An antibody Fv against a ModE family transcriptional regulator

The starting design is an antibody Fv modelled against a largely helical surface of a bacterial ModE family transcriptional regulator.

Target: MRCEIRLLLYDPAGRPFMGVGTLWLLQRIDALASVRQAALDMEMSYPKALRMIQQLENQLGQPVVVRTRGGRAHGGAVLTPFGRGFVEGYIQLIHELQDTADARISGFIRPPG

Starting design: VH: EVQLVESGGGLVQPGGSLRLSCAASGFTLSDYHIHWVRQSPGKGLEWVARIDPSRGYTRYADSVKGRFTISADTSKNTAYLQMNSLRAEDTAIYYCSRASKKGSRLMDYWGQGTLVTVSS VL: DIQMTQSPILLSASVGDRVTITCRASQDKPSEVAWYQQRTNGSPRLLIYSVTRLQSGVPSRFSGSRSGTDFTLTISSLQPEDEADYYCQQYFIYPLTFGAGTKVEIK

The two are predicted to dock like this:
């Protein structure tokens, strides 16, 4: 048996604005220095990638991604210091929740016989 | 039980063509991504191609782009690799493997492989 | 592209030994890394995924870890059935790439 934690963050209207898809997008932006290349790697349209970033930034009230000049494909992108801190905190929270689940879940699942 | 069985390998001259098959059982092909990975003494393990059968999206290593075509026939639960304009460096054991569709590129099951030899 | 540089190429050890195999990633960005075992005449078998997580059915003597760009597979007490080739793989960005392999022999 295997347990996997997934974390969704919702706005006050009940709409999700952060989850594993947005995390993976931000991680690829960080690695590839380009929103377009990150979207391509994830087989996601560029407009969808921009909407996901904008939804996150709207809810956090801070820029998460900023464009840079001279990157690949006529400019690039990097995570802001706030955005990097947010991504790291989100990852750490999932890791802690996953460790707790791994330690506790067998205690309330009863195998047959 | 999950199984992947490759077939269609053999000896072919440079410039020739082969079509490999990857017959899946124990799972529905369209619920997963299918990869081809090849193994040779000179280059070790090398990722070749991937298909998402449910969306039709494909991706290729640069070394095979334009020469190889990955496809799937969900009614036969089988993926394929059409290899054209074969070169000596394409000589390898070709494996198919599966990966979860949920953004994971992790290959959890591999077939036994089929040998392709490209030689005069 | 992310290159994975694997070492050592060959490792000879006795049953019961602690064995360590290392892969260095060419970039220091976050990576998803897996480890595979391949016995003679066999196909690759997944051992470790997500750097540290053990695949179902794999013995607990196998573990994975990371320090910076260095990813490590450890076999805490080598068993005769562990004689095999071992490969690391990054699956974070395309193209997916593998280490060159480490042959583990029992002396």
């Amino acid at each position: 048996m295997r347990c996997e934690i997934r974390l969704l963050l919702y706005d006050p209207a009940g709409r999700p604005f952060m989850g594993v898809g947005t995390l993976w997008l931000l991680q690829r932006i960080d690695a590839l220095a380009s929103v377009r290349q990150a979207a391509l790697d994830m087989e996601m349209s560029y407009p969808k990638a921009l909407r996901m970033i904008q939804q996150l930034e709207n809810q956090l009230g801070q820029p998460v991604v900023v464009r840079t000049r001279g990157g690949r494909a006529h400019g690039g992108a990097v995570l802001t210091p706030f955005g990097r801190g947010f991504v790291e905190g989100y990852i750490q929270l999932i890791h802690e929740l996953q460790d707790t689940a791994d330690a506790r879940i067998s205690g309330f699942i009863r195998p047959p016989g | 039980e999950v199984q992947l069985v490759e077939s269609g390998g053999g000896l072919v001259q440079p410039g020739g063509s082969l079509r490999l098959s990857c017959a899946a059982s124990g799972f529905t092909l369209s619920d997963y991504h299918i990869h081809w990975v090849r193994q040779s003494p000179g280059k070790g393990l090398e990722w070749v191609a991937r298909i998402d059968p449910s969306r039709g999206y494909t991706r290729y290593a640069d070394s095979v782009k334009g020469r190889f075509t990955i496809s799937a026939d969900t009614s036969k639960n089988t993926a394929y690799l059409q290899m054209n304009s074969l070169r000596a460096e394409d000589t390898a054991i070709y494996y198919c493997s599966r990966a979860s569709k949920k953004g994971s590129r992790l290959m959890d099951y591999w077939g036994q492989g089929t040998l392709v030899t490209v030689s005069s | 592209d992310i290159q994975m540089t694997q070492s050592p190429i060959l490792l000879s050890a006795s049953v019961g030994d602690r064995v360590t195999i290392t892969c260095r990633a060419s970039q220091d960005k976050p990576s998803e890394v897996a480890w595979y075992q391949q016995r003679t005449n066999g196909s690759p078998r997944l051992l470790i995924y997500s750097v540290t997580r053990l695949q179902s059915g794999v013995p607990s003597r196998f573990s994975g870890s990371r320090s910076g760009t260095d990813f490590t597979l450890t076999i805490s007490s080598l068993q005769p059935e562990d004689e095999a080739d071992y490969y690391c793989q990054q699956y974070f960005i395309y193209p997916l790439t593998f280490g060159a392999g480490t042959k583990v022999e029992i002396k």

With each chain numbered sequentially, heavy-chain Arg50, Tyr57 and Arg59 gather around target Glu43, and heavy-chain Arg105 pairs with target Asp41. Light-chain Phe92 and Ile93 lie along the target helix bearing Gln27 to Leu32, while light-chain Arg53 reaches target Gln98 and Asp102. Every structure and effect on binding here is a computed estimate, not a measurement. Each design is made from, and compared with, the best so far, called the parent.

1. Here light-chain I93N sharply lowers predicted binding. Ile93 rests against target Leu32 and Asp41, whereas asparagine only grazes them. A polar amide is probably a poor substitute for branched hydrocarbon beside a leucine. The starting design remains the parent.

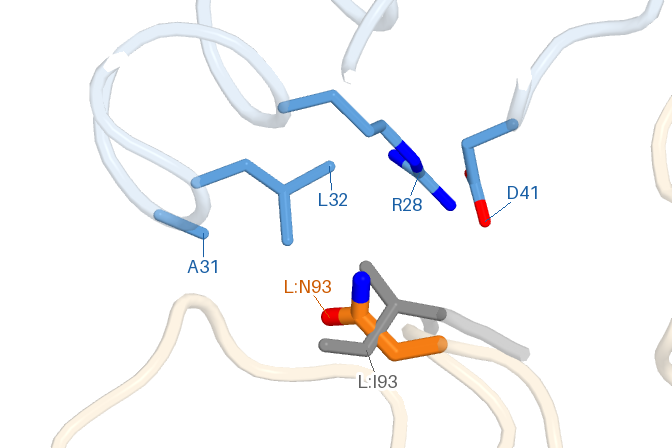
Light-chain I93N with target Arg28, Ala31, Leu32 and Asp41; the old side chain is gray, the new one orange and the target residues blue. Dashes in these pictures mark polar contacts in a single prediction; only those that persist from model to model count as bonds in the text.

2. Judged against the parent, the heavy-chain K102P+D108Y design's predicted hold is firmer. Lys102 only brushes target Arg6 and Trp24, and Asp108 has no stable contact; now proline sits against target Arg6 and tyrosine against target Arg2. Nearby, heavy-chain Lys101 settles onto target Glu4. Uncharged rings plausibly suit these arginines, though neither mutation can be credited alone. This design becomes the parent.

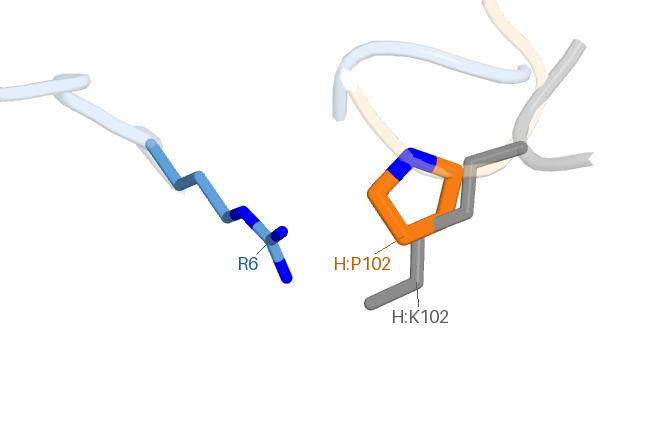
Heavy-chain K102P with target Arg6.

3. One would expect heavy-chain R50N+Y108L to bind more weakly than the parent. Asn50 gives up the salt bridge to target Glu43, Leu108 loses tyrosine's contact with target Arg2, and the Fv shifts on the target. Either loss could be responsible, and neither mutation is kept.

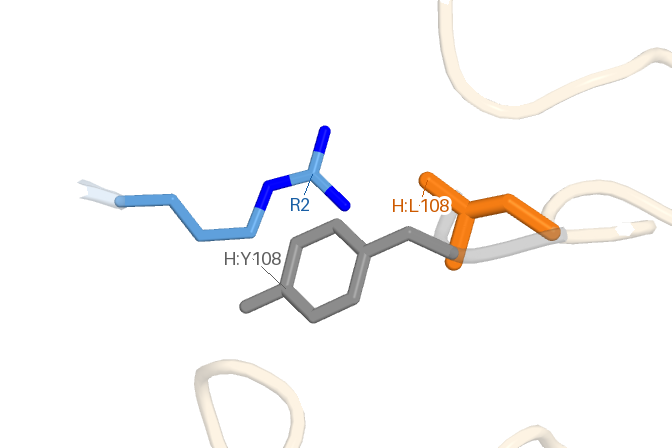
Heavy-chain Y108L with target Arg2.

4. Light-chain Q55N keeps predicted binding steady. Gln55 only skims target Arg2, so the shorter asparagine apparently forfeits little by falling out of reach. The parent stays.

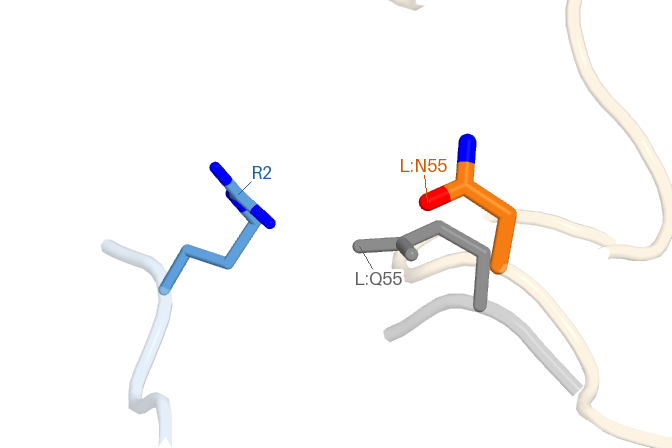
Light-chain Q55N with target Arg2.

5. With heavy-chain G103T + light-chain F92Y, the modelled hold is much looser. Tyr92 retains phenylalanine's contacts with target Gln27, Arg28 and Ala31 and adds a hydrogen bond to the Gln27 backbone. Thr103, like glycine, hardly meets target Trp24. These contacts do not explain the drop; perhaps the loop needs glycine's flexibility. Both mutations are dropped.

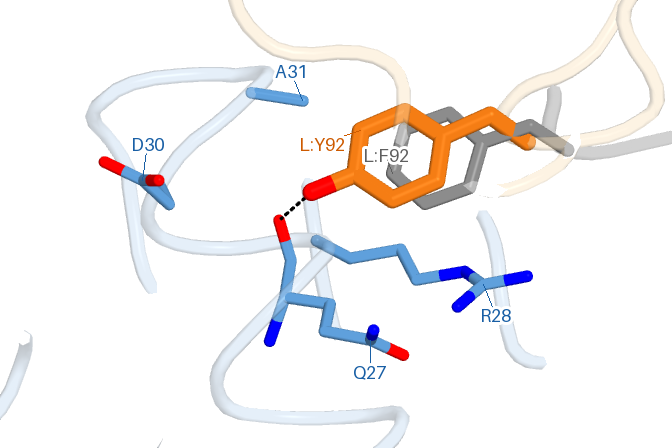
Light-chain F92Y with target Gln27, Arg28, Asp30 and Ala31.

6. Heavy-chain K101H is expected to bind about as tightly as the parent. Histidine still lies against target Glu4, replacing lysine's salt bridge with a hydrogen bond. A polar partner seems sufficient there, but the parent keeps Lys101.

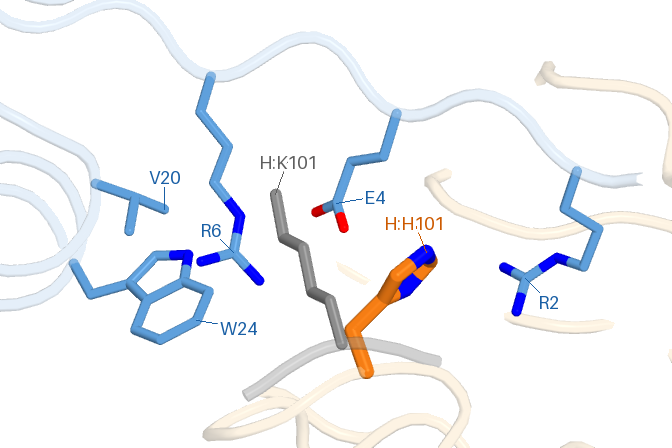
Heavy-chain K101H with target Arg2, Glu4 and Arg6.

7. Here heavy-chain R105H greatly lowers predicted binding. Arg105 forms a salt bridge with target Asp41 and a hydrogen bond to its backbone, despite the like charge of target Arg28 nearby. Histidine, shorter and mostly neutral, makes neither bond, which probably outweighs any relief from repulsion. Arg105 stays.

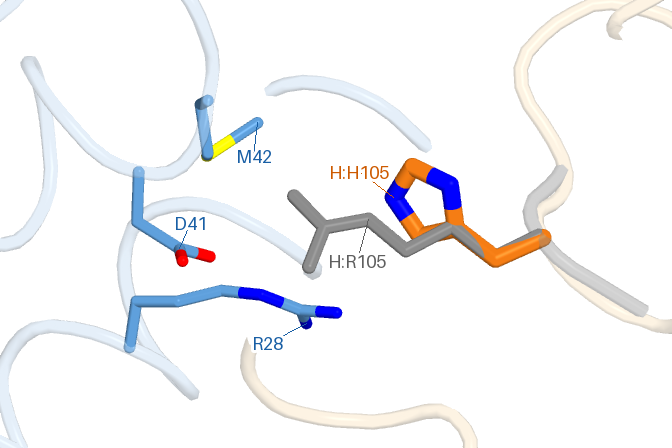
Heavy-chain R105H with target Arg28, Asp41 and Met42.

8. Against the parent, the predicted grip of heavy-chain R50W + light-chain R53S is far looser. The pair removes two arginines that form salt bridges, Arg50 with target Glu43 and Arg53 with target Asp99. Lost charge pairing is a plausible cause, but the design cannot be placed reliably, so its contacts are unknown. It is set aside.

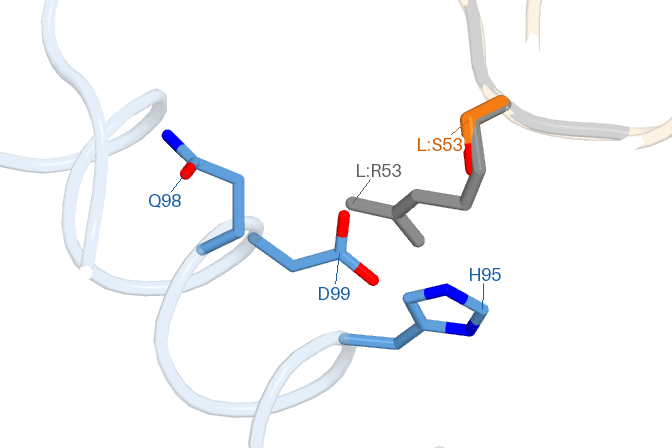
Light-chain R53S, laid onto the parent's pose, with target His95, Gln98 and Asp99.

9. One would expect weaker binding from heavy-chain Y57S + light-chain S56G. Ser57 hydrogen-bonds to target Glu43 where tyrosine packed against it, while light-chain position 56 has no lasting contact either way. The ring may be worth more than the new bond, although glycine could also loosen its own loop. Neither is kept.

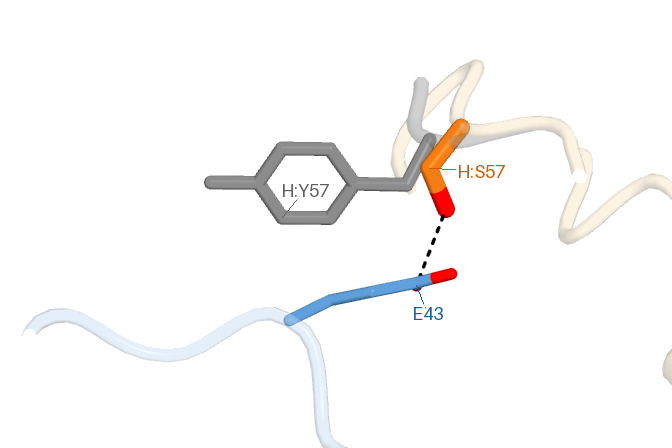
Heavy-chain Y57S with target Glu43.

10. Heavy-chain R105S lowers computed binding steeply. Serine makes no stable target contact, so both of arginine's bonds to target Asp41 disappear. It presumably lacks the reach and charge this site calls for, and the parent stands.

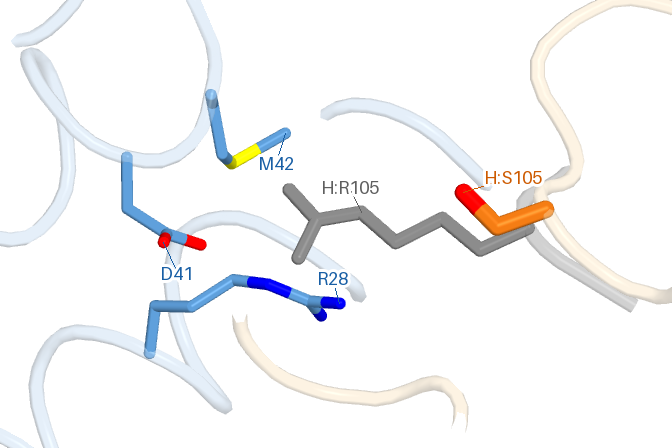
Heavy-chain R105S with target Arg28, Asp41 and Met42.

11. The modelled hold of heavy-chain R59S+G103A is much looser than the parent's. Arg59 hydrogen-bonds to the backbone of target Leu40 and Asp41 and pairs with target Glu43; serine merely grazes Glu43. Ala103 loses glycine's faint contact with target Trp24. Losing the arginine's network is a likely cause, but the effects are not separated. Both are discarded.

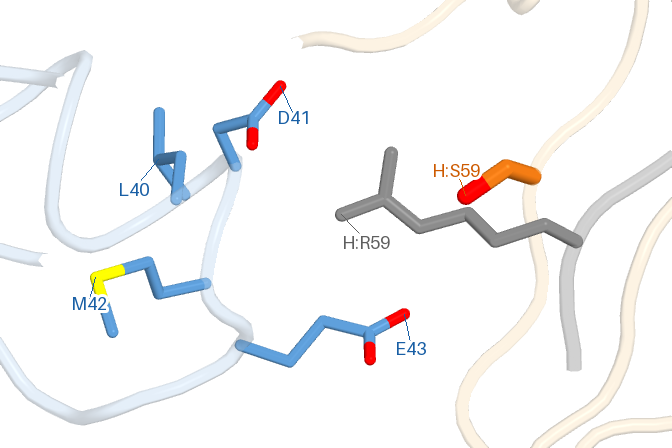
Heavy-chain R59S with target Leu40, Asp41, Met42 and Glu43.

12. Light-chain Y94L is expected to bind more weakly. Leu94 makes a backbone hydrogen bond to target Asp41, which Tyr94 scarcely contacts in this parent. However, heavy-chain Arg59 loses its bonds to target Leu40 and Glu43, suggesting that the tyrosine helps position it. Tyr94 stays.

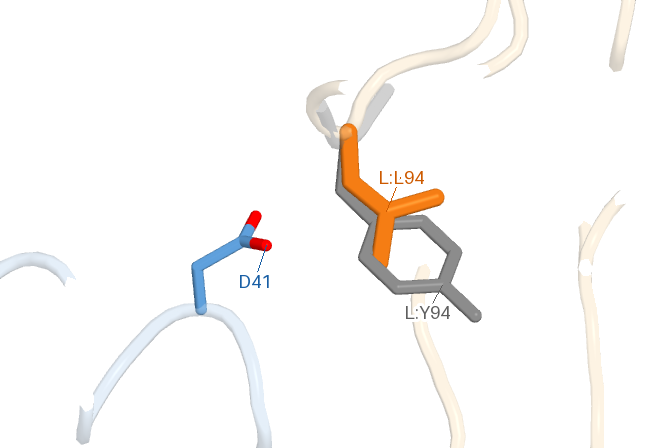
Light-chain Y94L with target Asp41.

13. Here heavy-chain Y108F leaves predicted binding about level. Phenylalanine lies against target Arg2 as tyrosine does, so the hydroxyl appears dispensable. The parent retains Tyr108.

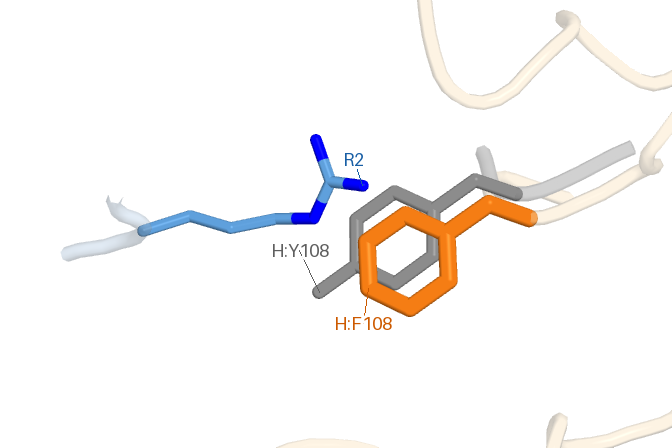
Heavy-chain Y108F with target Arg2.

14. Judged against the parent, heavy-chain R105Y has a looser predicted hold. Tyrosine hydrogen-bonds to both the side chain and backbone of target Asp41 but cannot form arginine's salt bridge. That partial replacement may explain why it costs less than histidine or serine. It is not kept.

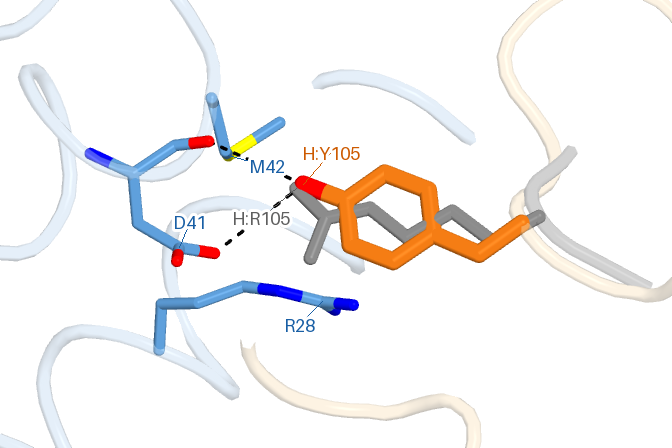
Heavy-chain R105Y with target Arg28, Asp41 and Met42.

15. One would expect heavy-chain Y108A + light-chain R53P to bind less tightly. Alanine no longer reaches target Arg2, and proline surrenders arginine's contact with target His95 and salt bridge to target Asp99. With two patches lost together, the cost cannot be apportioned. The parent is unchanged.

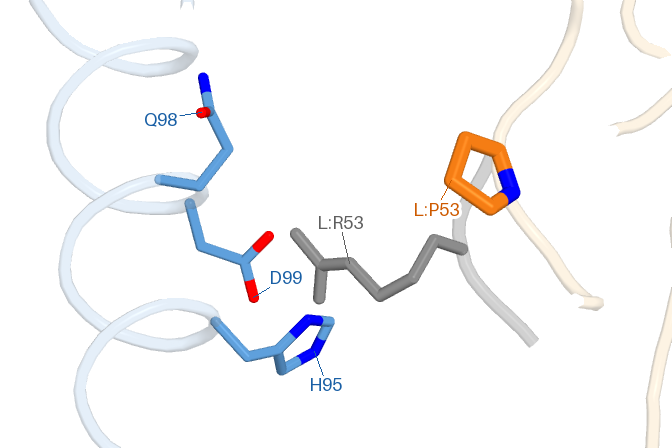
Light-chain R53P with target His95, Gln98 and Asp99.

16. Heavy-chain R105T cuts predicted binding sharply. Threonine, like serine, seems too short to replace arginine's bonds to target Asp41. Elsewhere, heavy-chain Tyr108 comes away from target Arg2, and light-chain Arg53 from target His95. Arg105 is retained.

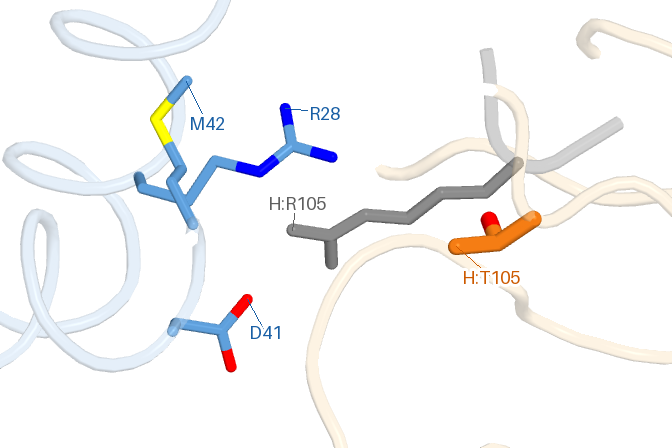
Heavy-chain R105T with target Arg28, Asp41 and Met42.

17. With heavy-chain G103I+R105Y, the computed hold is far looser. Ile103 fits against target Trp24 more closely than glycine, but Tyr105 now only brushes target Arg28 and Asp41. Since R105Y alone keeps hydrogen bonds there and costs less, bulk at 103 probably disturbs the loop. The pair is dropped.

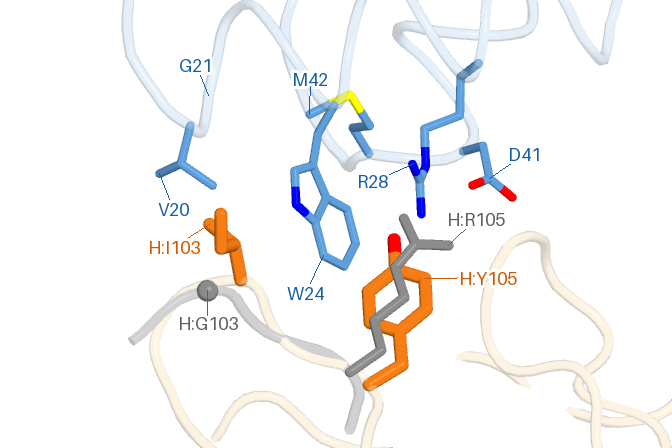
Heavy-chain G103I+R105Y with target Trp24, Arg28 and Asp41.

18. One would expect light-chain F92Q to bind more tightly than the parent. Glutamine gives up the ring's packing against target Gln27 and Arg28, but keeps the Ala31 contact and the backbone hydrogen bond to Arg28, and adds a bond to the Gln27 backbone. Light-chain Glu32 gains a salt bridge to target Arg28, while heavy-chain Arg59 and Tyr108 lose packing against target Glu43 and Arg2, respectively. The polar gains may explain the result, although design 5 makes them too, alongside G103T, and fares poorly. F92Q is kept.

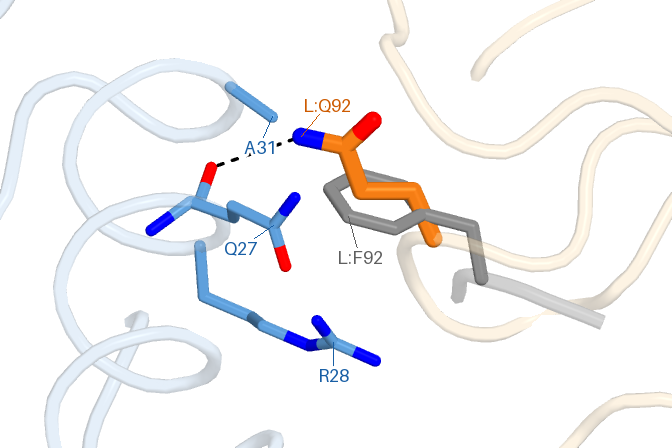
Light-chain F92Q with target Gln27, Arg28 and Ala31.

The best design overall combines heavy-chain K102P+D108Y with light-chain F92Q. It is predicted to bind better than the start, and its interface is modelled with confidence.

Final design: VH: EVQLVESGGGLVQPGGSLRLSCAASGFTLSDYHIHWVRQSPGKGLEWVARIDPSRGYTRYADSVKGRFTISADTSKNTAYLQMNSLRAEDTAIYYCSRASKPGSRLMYYWGQGTLVTVSS VL: DIQMTQSPILLSASVGDRVTITCRASQDKPSEVAWYQQRTNGSPRLLIYSVTRLQSGVPSRFSGSRSGTDFTLTISSLQPEDEADYYCQQYQIYPLTFGAGTKVEIK

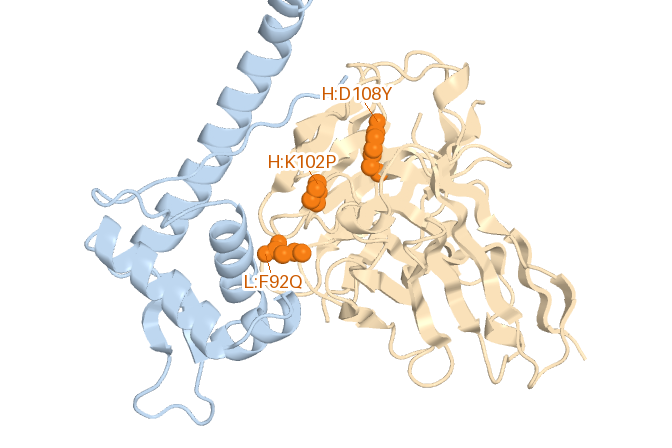
The final complex, with the target pale blue, the binder pale orange and side chains that differ from the start as orange spheres.

The predictions favor a binder that meets target Asp41 and Glu43 with long, positively charged side chains. Heavy-chain Arg105 is the clearest case, since every replacement tried does worse. Heavy-chain Arg50 and Arg59 also appear valuable, as does light-chain Arg53 opposite target Asp99, though each is changed only alongside another mutation. Around the acidic patch, the models prefer hydrophobic Ile93 and aromatic Tyr94 on the light chain, and probably heavy-chain Tyr57.

Beside target Gln27 and Arg28, they favor glutamine over phenylalanine at light-chain 92. Toward the target's N terminus, they favor heavy-chain Pro102 together with an aromatic ring at 108, and accept lysine or histidine at 101. The changes to avoid are shortening or neutralizing the arginines above, trading good packing for a small polar group, and probably replacing heavy-chain Gly103: every design that does so is predicted to bind far worse, although each carries a second mutation.